# Designing an antibody Fv against a Chloroflexota thioredoxin family protein

A helical methionine with acidic neighbours is the landmark of this site on a thioredoxin family protein from a Chloroflexota bacterium. The binder is an antibody Fv.

Target sequence: MDIELLYFDGCPSWQHTLADLQALLAEAGRDDEVRLVKVDSMDAAERLRFLGSPTVRVDGRDVESGIPAEGYGMECRLYWVDGKPAGTPPREWLARAIAAG

Starting Fv: VH: EVQLVESGGGLVQPGGSLRLSCAASGFDLSTKLIHWVRQAPGKGLEWVAYIDSVLGVIDYADSVKGRFTISADTSKNTAYLQMNSLRAEDTAVYYCARRLEPPSGGYSFIFAYWGQGTLVTVSS VL: DIQMTQSPSSLSASVGDRVTITCRASQDISKSLAWYQQKPGKAPKLLIYSASTLQSGVPSRFSGSGSGTDFTLTISSLQPEDFATYYCQQYDQIPATFGQGTKVEIK

In silico complex, binder last:
């Protein structure tokens, strides 16, 4: 299972997401490693289709369904959960993606 | 109509403090990034700081880290720049600015909306 | 930080002239470049982003080109209202940085 965490240093919330991923993998009895990918330029953001920090992909698929094909950038990513904005994907989305892999 | 109005500029001695305000109208400050950008007299532009009020994310230029504090009061639709330990090189017109808004993500540092600016002069 | 160098620092031209301003980045910034116009006593106005994309409401006589390190702003037929200082700005890497400006004077 290929788990990528793409991040931008200006949005430090990715560290919380890393901790969530590691805890979920341990709970599942898995030894997969999370691959960290630093995005430090707009050129990299465009090439990687980076919607903002943090972005989590499991086997190349974003953990959020229905993501746009544009608006890539070196910035913080908003996750809308129950009508409220958050700076990290919900733990349940991460768990679901890990279970499907 | 999007408007940004800066205030609070003036003359201050080195080592002094000032607080600048950026009053926003035509949009909800809580949904947008707000930047401060400054321009020394007869010089070019320098990015200073931004705040994302939704996520509580803040960043500063190295030239002002530890001396300046950006904040926002969303109930007043106003952003602030608290400037402490002011130096002669901080003399500038200070603009607040809002980024170009793409469909999602992307262009945090493309400044599509600007206030009129407020002059800060740091001199003995 | 990425340094942005503009040339010329100033120029004079007549109404109807073609005007060209150049901007050089100290490293490859791909197309992450914006151009601003600033008139005396006024805030900057965004003209172009992504090196060549014209901002809404900007006259078509303005155009931008370039990629990598070398960029150009062109005014195809200078008008009296185009008297201003023009700044380039990179946004490929933080901090965003600006050129020192090019002052365009109407003869």
């Amino acid at each position: 299972m290929d788990i990528e965490l793409l991040y931008f240093d200006g949005c430090p919330s990715w560290q919380h997401t890393l901790a969530d991923l590691q805890a979920l993998l341990a709970e599942a009895g898995r030894d997969d490693e999370v691959r960290l990918v630093k995005v430090d330029s707009m050129d990299a953001a465009e090439r990687l289709r980076f919607l903002g920090s943090p972005t989590v992909r499991v086997d190349g698929r974003d953990v959020e369904s229905g993501i746009p094909a544009e608006g890539y950038g070196m910035e913080c990513r908003l996750y809308w959960v129950d009508g409220k904005p958050a700076g990290t994907p919900p733990r349940e989305w991460l768990a679901r993606a890990i279970a499907a892999g | 109509e999007v408007q940004l109005v800066e205030s609070g500029g003036g003359l201050v001695q080195p080592g002094g403090s000032l607080r600048l305000s950026c009053a926003a109208s035509g949009f909800d400050l809580s949904t947008k990034l707000i930047h401060w950008v400054r321009q020394a007299p007869g010089k070019g532009l320098e990015w200073v700081a931004y705040i994302d009020s939704v996520l509580g994310v803040i960043d500063y230029a190295d030239s002002v880290k530890g001396r300046f504090t950006i904040s926002a009061d969303t109930s007043k639709n106003t952003a602030y720049l608290q400037m402490n330990s002011l130096r002669a090189e901080d003399t500038a017109v200070y603009y607040c600015a809002r980024r170009l808004e793409p469909p999602s993500g992307g262009y945090s540092f493309i400044f599509a909306y600007w206030g009129q600016g407020t002059l800060v002069t740091v001199s003995s | 930080d990425i340094q942005m160098t503009q040339s010329p620092s100033s120029l004079s031209a007549s109404v109807g002239d073609r005007v060209t301003i150049t901007c050089r980045a100290s490293q490859d910034i791909s197309k992450s470049l914006a151009w601003y116009q600033q008139k005396p006593g006024k805030a900057p106005k965004l003209l172009i982003y992504s090196a060549s994309t014209l901002q809404s409401g900007v006259p078509s006589r303005f155009s931008g080109s370039g990629s990598g390190t070398d960029f150009t702003l062109t005014i195809s037929s200078l008008q009296p209202e185009d008297f201003a200082t023009y700044y380039c700005q990179q946004y490929d890497q933080i901090p965003a940085t600006f050129g020192q400006g090019t002052k365009v004077e109407i003869k």

Structures and outcomes here are all computed, so every statement about binding is a prediction from a modelled interface.

Numbering runs sequentially along each chain, with no antibody scheme. Binder residues are marked heavy or light, and the rest are the target's. At the start, light CDR-L1 and CDR-L3 sit around Met42 and Asp43, heavy CDR-H3 follows the loop from Glu70 to Glu75, and heavy CDR-H2 covers Cys76, Leu78 and Pro85. Each variant is compared with the reference, the best design so far.

## Light Gln93Arg

What light Gln93Arg does, basically, is boost predicted binding. The CDR-L3 glutamine only packs against Ser41. Arginine keeps that contact and adds a salt bridge to Asp40, so the likely benefit is a long, positive side chain reaching a previously unpaired acid. This becomes the reference.

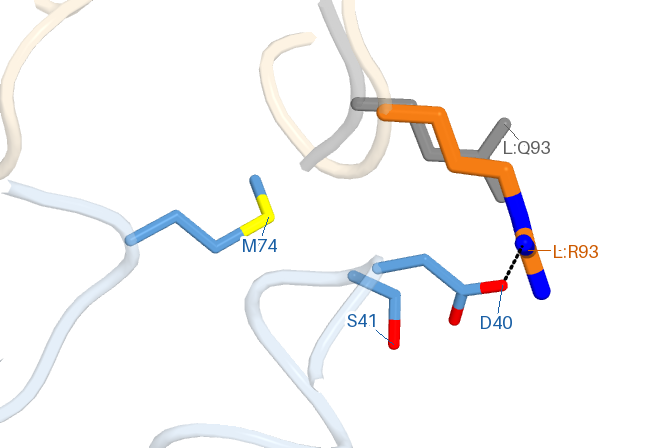
Light Gln93Arg near Asp40, Ser41 and Met74, with the old side chain gray, the new one orange and target residues blue. Throughout, dashed lines are the polar contacts of just the one model drawn; the discussion ignores those that don't recur across predictions.

## Heavy Asp52Phe and light Ile94Tyr

Following heavy Asp52Phe and light Ile94Tyr, the complex shows essentially unchanged predicted binding. Heavy Phe52 rests on Cys76 and Leu78, where aspartate only grazed Cys76, and light Tyr94 extends the Phe8 contact to Gly10. Meanwhile light Ser30 loses its hydrogen bond to Asp43. Gains and losses may cancel, but the mutations can't be separated. Neither is kept.

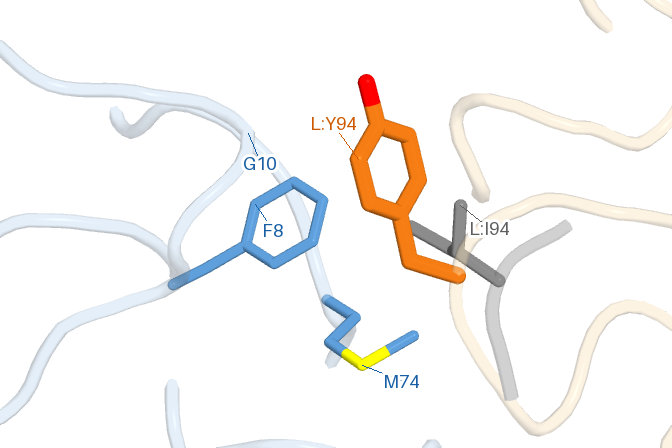
Light Ile94Tyr beside Phe8, Gly10 and Met74.

## Heavy Asp52Met

Heavy Asp52Met, in CDR-H2, strengthens binding in the model. Methionine only brushes Cys76 and Leu78, and heavy Val54 stops packing on Pro85, so the contacts explain little. Plausibly, a flexible nonpolar side chain suits this greasy patch better than a carboxylate, which is costly to strip of water. The mutation joins the reference.

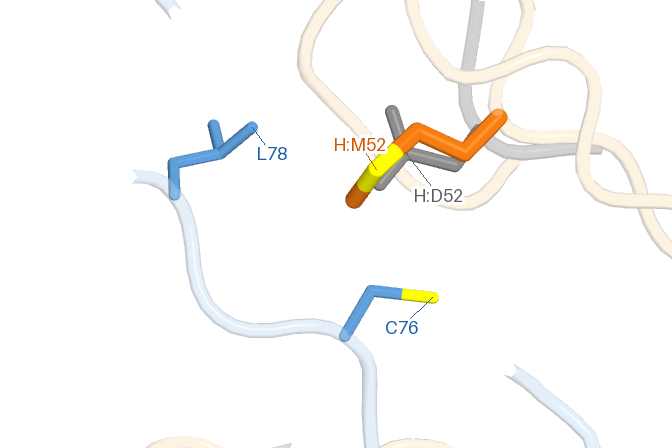
Heavy Asp52Met next to Cys76 and Leu78.

## Heavy Tyr107Leu

Heavy Tyr107Leu is predicted to be neutral for binding. Both side chains lie against Met42, suggesting that this CDR-H3 contact doesn't need an aromatic ring. The tyrosine stays.

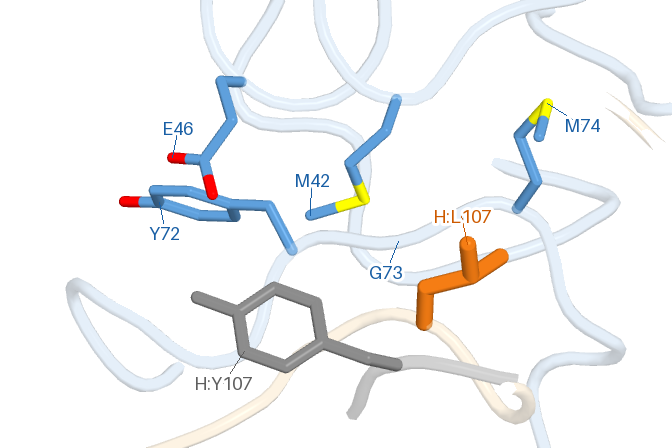
Heavy Tyr107Leu among Met42, Glu46, Tyr72, Gly73 and Met74.

## Light Asp92Leu

What light Asp92Leu does is sharply reduce predicted binding. The CDR-L3 aspartate makes a main-chain hydrogen bond with Met42 and also bonds to the backbone of Met42 and Asp43. With leucine, the model can't place the binder reliably, so there are no new contacts to read. Leucine's side chain can't accept hydrogen bonds, which probably removes an anchor at the start of the target helix. Aspartate stays.

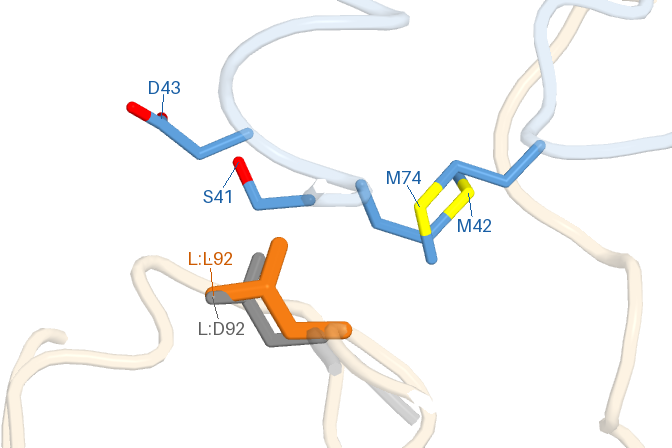
Light Asp92Leu laid onto the earlier design's pose, with Ser41, Met42, Asp43 and Met74.

## Heavy Arg99Asn

Following heavy Arg99Asn, modelled binding is about the same. The CDR-H3 salt bridge to Glu75 disappears and asparagine finds no stable partner, while heavy Ser104 picks up a hydrogen bond to the Glu70 backbone. Either that compensates or the bridge is worth less than it looks. The reference is unchanged.

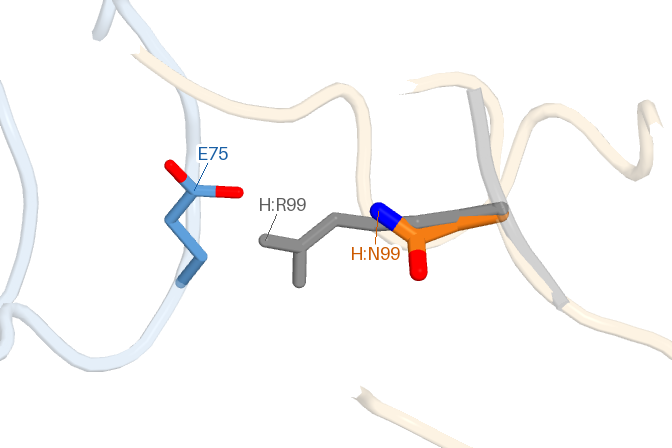
Heavy Arg99Asn facing Glu75.

## Heavy Gly106Asn

Heavy Gly106Asn, in CDR-H3, greatly weakens predicted binding. Glycine skims Gly71, Tyr72, Gly73 and Glu75. Asparagine packs on Gly71 and hydrogen-bonds to its backbone, while heavy Arg99 gains packing on Glu75 and heavy Tyr107 bonds to Glu46. These added contacts don't explain the drop, though strain in the loop might. The variant is discarded.

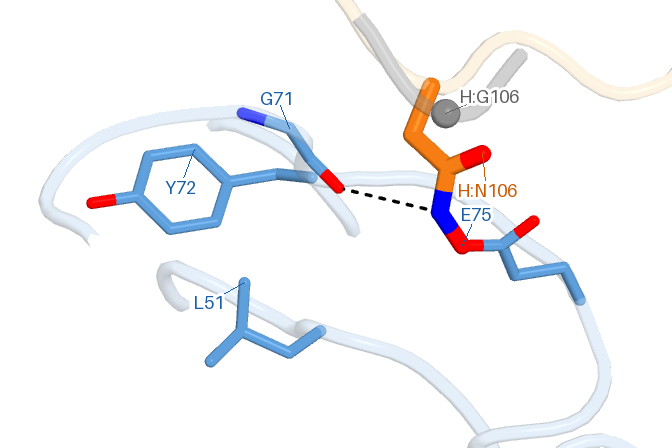
Heavy Gly106Asn with Leu51, Gly71, Tyr72 and Glu75.

## Heavy Pro103Tyr

Heavy Pro103Tyr is unfavorable for computed binding. Proline lightly touches Glu70, and tyrosine does no more with Gly71. The likely cost is giving up proline's restraint on the CDR-H3 backbone without gaining real packing. Proline stays.

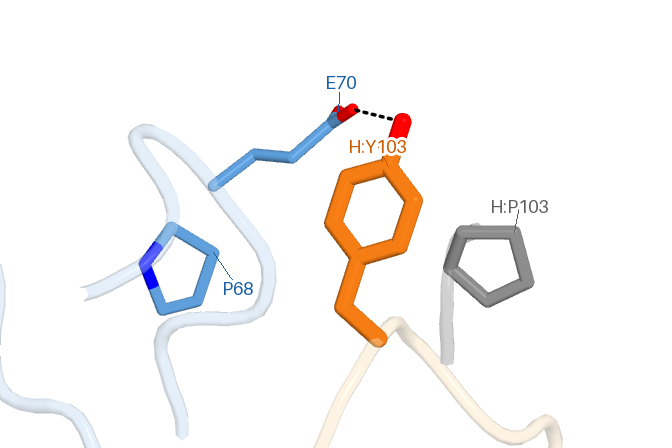
Heavy Pro103Tyr near Pro68 and Glu70.

## Heavy Arg99Lys and light Tyr91Met

What heavy Arg99Lys and light Tyr91Met do together is reduce predicted binding. Lysine preserves the Glu75 salt bridge, but light Met91 only grazes Met42, where tyrosine packed against it, and light Arg93 loses its bridge to Asp40. A loosened CDR-L3 is a reasonable suspect, although neither mutation is tested alone. Both are dropped.

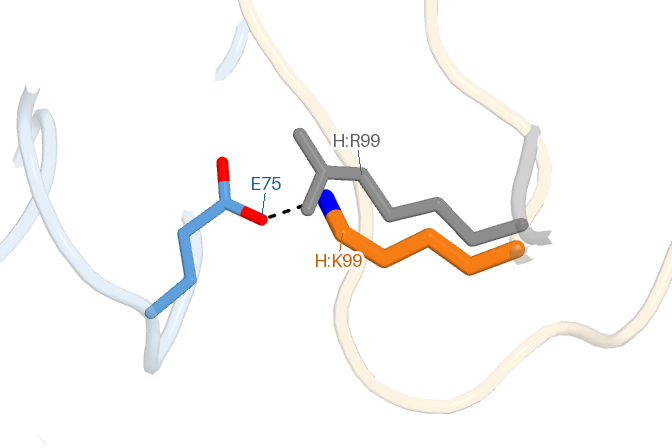
Heavy Arg99Lys opposite Glu75.

## Light Ser32Phe

Following light Ser32Phe, the complex shows improved predicted binding. The CDR-L1 serine hardly reaches Met42 and Asp43, whereas phenylalanine lies across both and Glu46 too. Neighbouring light Lys31 also gains a salt bridge to Glu46. Covering this helix face apparently outweighs the packing lost between light Tyr91 and Met42 and between heavy Leu55 and Cys76. This is the new reference.

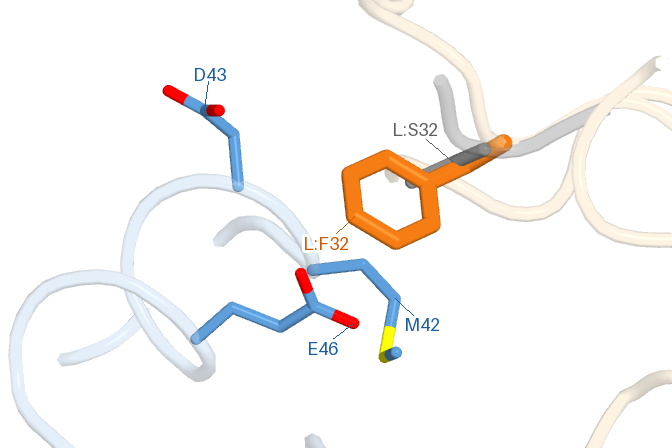
Light Ser32Phe against Met42, Asp43 and Glu46.

## Heavy Thr31Val

Heavy Thr31Val, in CDR-H1, leaves predicted binding about where it is. Threonine brushes Leu78 and Trp80. Valine, with a methyl replacing the hydroxyl, packs on Leu78, and heavy Leu55 regains Cys76. The chemistry suits a nonpolar patch but makes no clear difference, so the reference stands.

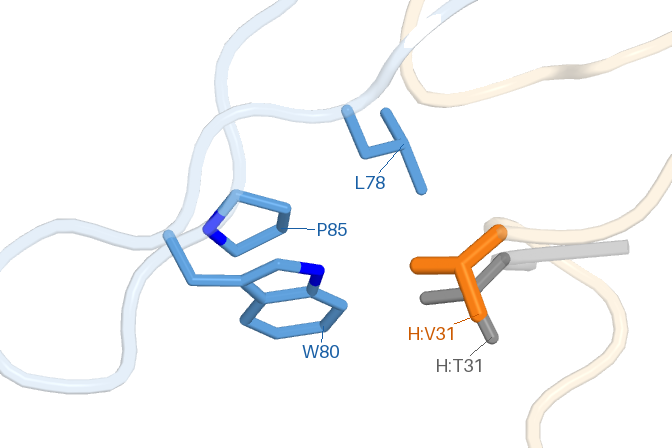
Heavy Thr31Val near Leu78, Trp80 and Pro85.

## Heavy Val54Asp and light Arg93Tyr

The pairing of heavy Val54Asp and light Arg93Tyr is strongly unfavorable for modelled binding. Heavy position 54 goes from packing on Pro85 to holding a charge that scarcely touches it. Light Tyr93 rests on Asp40 and Ser41 but loses arginine's salt bridge and backbone hydrogen bond with Asp40. Either change could hurt, and the blame can't be divided. Neither is kept.

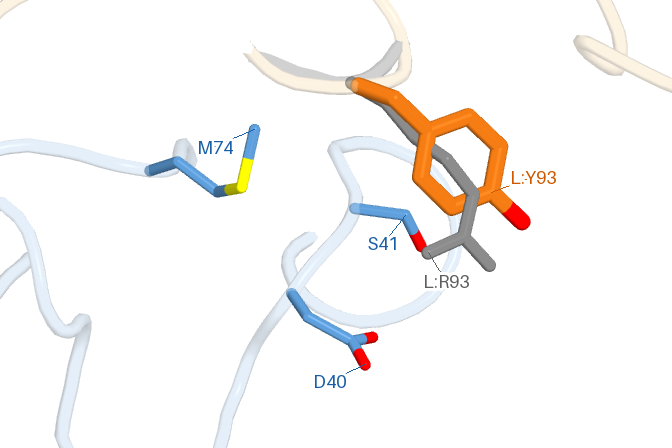
Light Arg93Tyr beside Asp40, Ser41 and Met74.

## Heavy Arg99His and heavy Gly106Arg

What heavy Arg99His and heavy Gly106Arg do, basically, is leave predicted binding as it was. Histidine loses the Glu75 bridge and has no lasting contact. The new arginine packs on Glu75, where glycine only skimmed the loop, and light Tyr91 returns to Met42. Perhaps one positive charge stands in for the other. Heavy position 106 can evidently take a large side chain in this combination, but the reference stays.

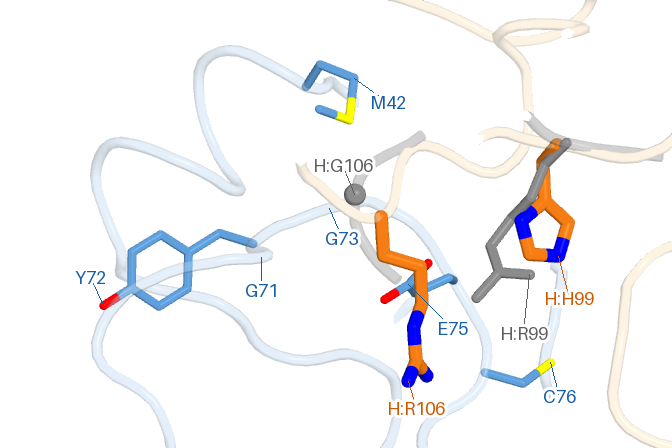
Heavy Gly106Arg and heavy Arg99His with Met42, Gly71, Tyr72, Gly73, Glu75 and Cys76.

## Heavy Thr31Val and heavy Tyr50Asp

Following heavy Thr31Val and heavy Tyr50Asp, computed binding improves. Heavy Val31 again packs on Leu78, and heavy Leu55 regains Cys76. In CDR-H2, heavy Tyr50 only grazed Phe8 and Gly10, and aspartate makes no consistent contact. Since the valine alone was neutral on the same reference, the gain points to heavy Tyr50Asp, at least alongside it. The contacts don't say why. Both mutations enter the reference.

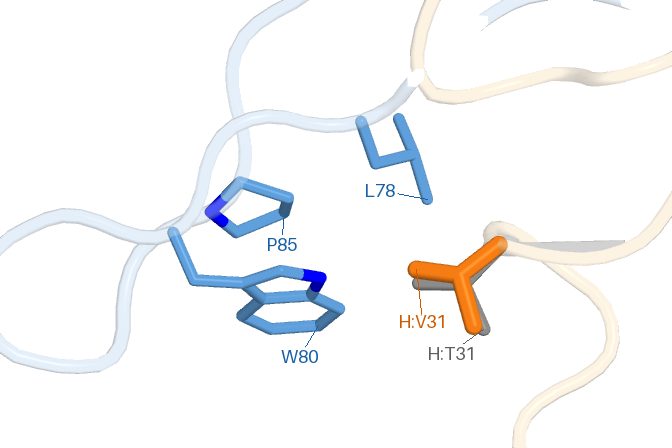
Heavy Thr31Val with Leu78, Trp80 and Pro85.

## Heavy Ser104Gly

Heavy Ser104Gly, in CDR-H3, leaves modelled binding essentially as is. Serine brushes Glu70 and Gly71, glycine brushes Pro68 and Glu70, and heavy Tyr107 loses its hydrogen bond to Glu46. This peripheral serine seems to contribute little, and the reference is unchanged.

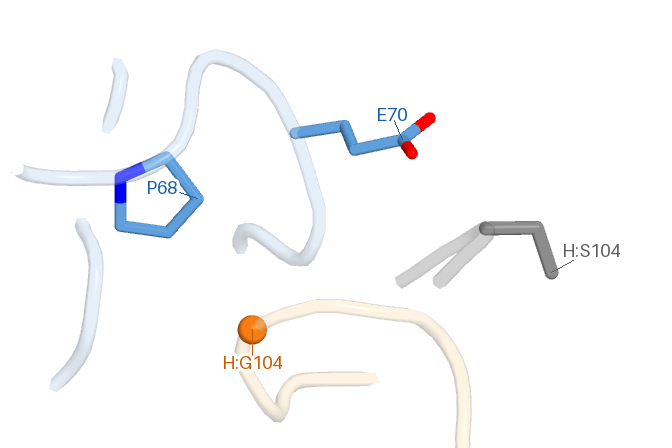
Heavy Ser104Gly near Pro68 and Glu70, with the old binder laid onto the new pose.

## Heavy Tyr107Asn

Heavy Tyr107Asn is neutral for predicted binding. Tyrosine packs on Met42 and hydrogen-bonds to Glu46, while asparagine merely touches Met42, Met74 and Glu75. Together with the leucine result, this suggests a tolerant position despite its convincing contacts. The mutation isn't kept.

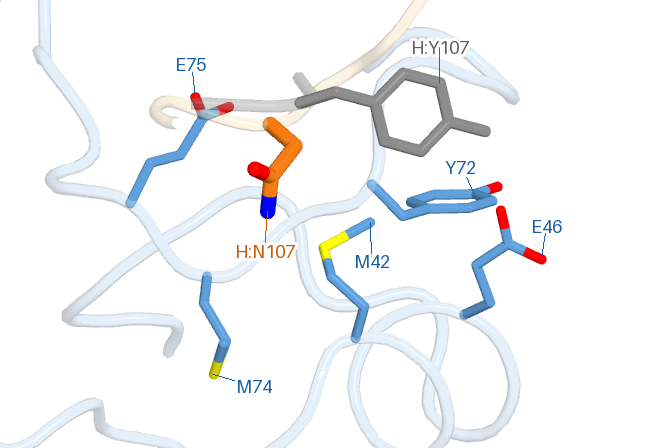
Heavy Tyr107Asn among Met42, Glu46, Tyr72, Met74 and Glu75.

## Heavy Gly106Glu

What heavy Gly106Glu does is reduce predicted binding. Glycine's main-chain hydrogen bond with Gly71 gives way to a carboxylate close to Glu46. Heavy Val31 also loses its Leu78 packing, though light Arg93 gains a bond to the Asp40 backbone. Charge repulsion fits this result and the tolerance of arginine, but it can't explain the asparagine variant. Glycine stays.

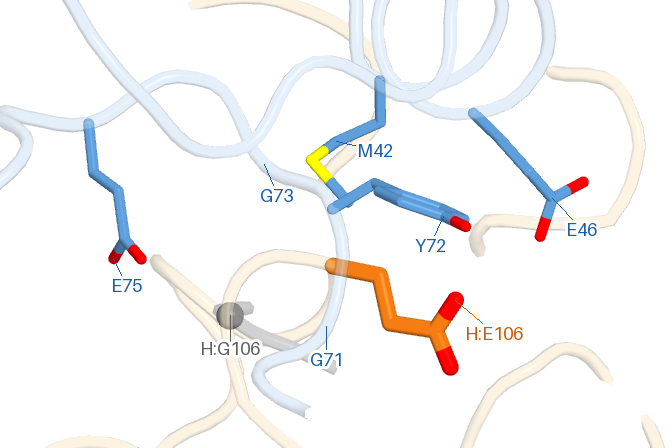
Heavy Gly106Glu with Met42, Glu46, Gly71, Tyr72, Gly73 and Glu75.

## The resulting design

The best design carries heavy Thr31Val, Tyr50Asp and Asp52Met, plus light Ser32Phe and Gln93Arg. It is predicted to bind far better than the starting Fv, with a confidently modelled interface.

Final Fv: VH: EVQLVESGGGLVQPGGSLRLSCAASGFDLSVKLIHWVRQAPGKGLEWVADIMSVLGVIDYADSVKGRFTISADTSKNTAYLQMNSLRAEDTAVYYCARRLEPPSGGYSFIFAYWGQGTLVTVSS VL: DIQMTQSPSSLSASVGDRVTITCRASQDISKFLAWYQQKPGKAPKLLIYSASTLQSGVPSRFSGSGSGTDFTLTISSLQPEDFATYYCQQYDRIPATFGQGTKVEIK

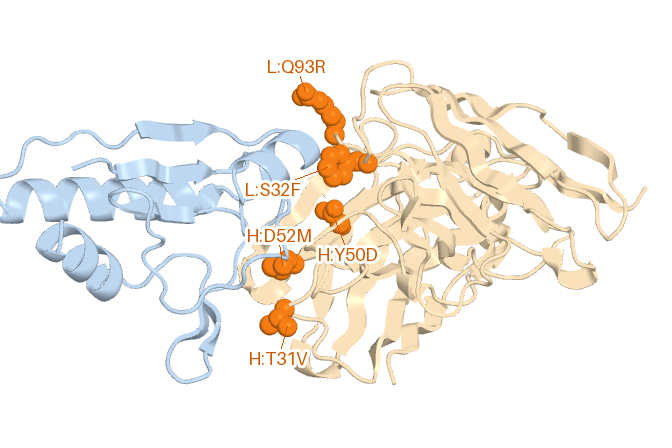
The whole final complex, with the target pale blue, the binder pale orange and side chains that differ from the start as orange spheres.

## What this target wants

The predictions favor a binder built around Met42 and its neighbours: light Asp92 hydrogen-bonding to the backbone, an aromatic at light position 32 covering the helix, and positive side chains at light positions 93 and 31 meeting Asp40 and Glu46.

Over Cys76 and Leu78, they favor nonpolar side chains, notably heavy Met52, which packs on Cys76 in the final model alongside heavy Leu55 and Val57. Aspartate is preferred to tyrosine at heavy position 50, at least with heavy Val31, for reasons that remain unclear.

Along the Glu70 to Glu75 loop, the models support keeping heavy Pro103 and Gly106, while heavy positions 99, 104 and 107 tolerate some change. They argue against leucine at light position 92, tyrosine at heavy position 103, and asparagine or glutamate at heavy position 106. Putting an acid by Pro85 while removing the arginine at Asp40 is also predicted to be costly.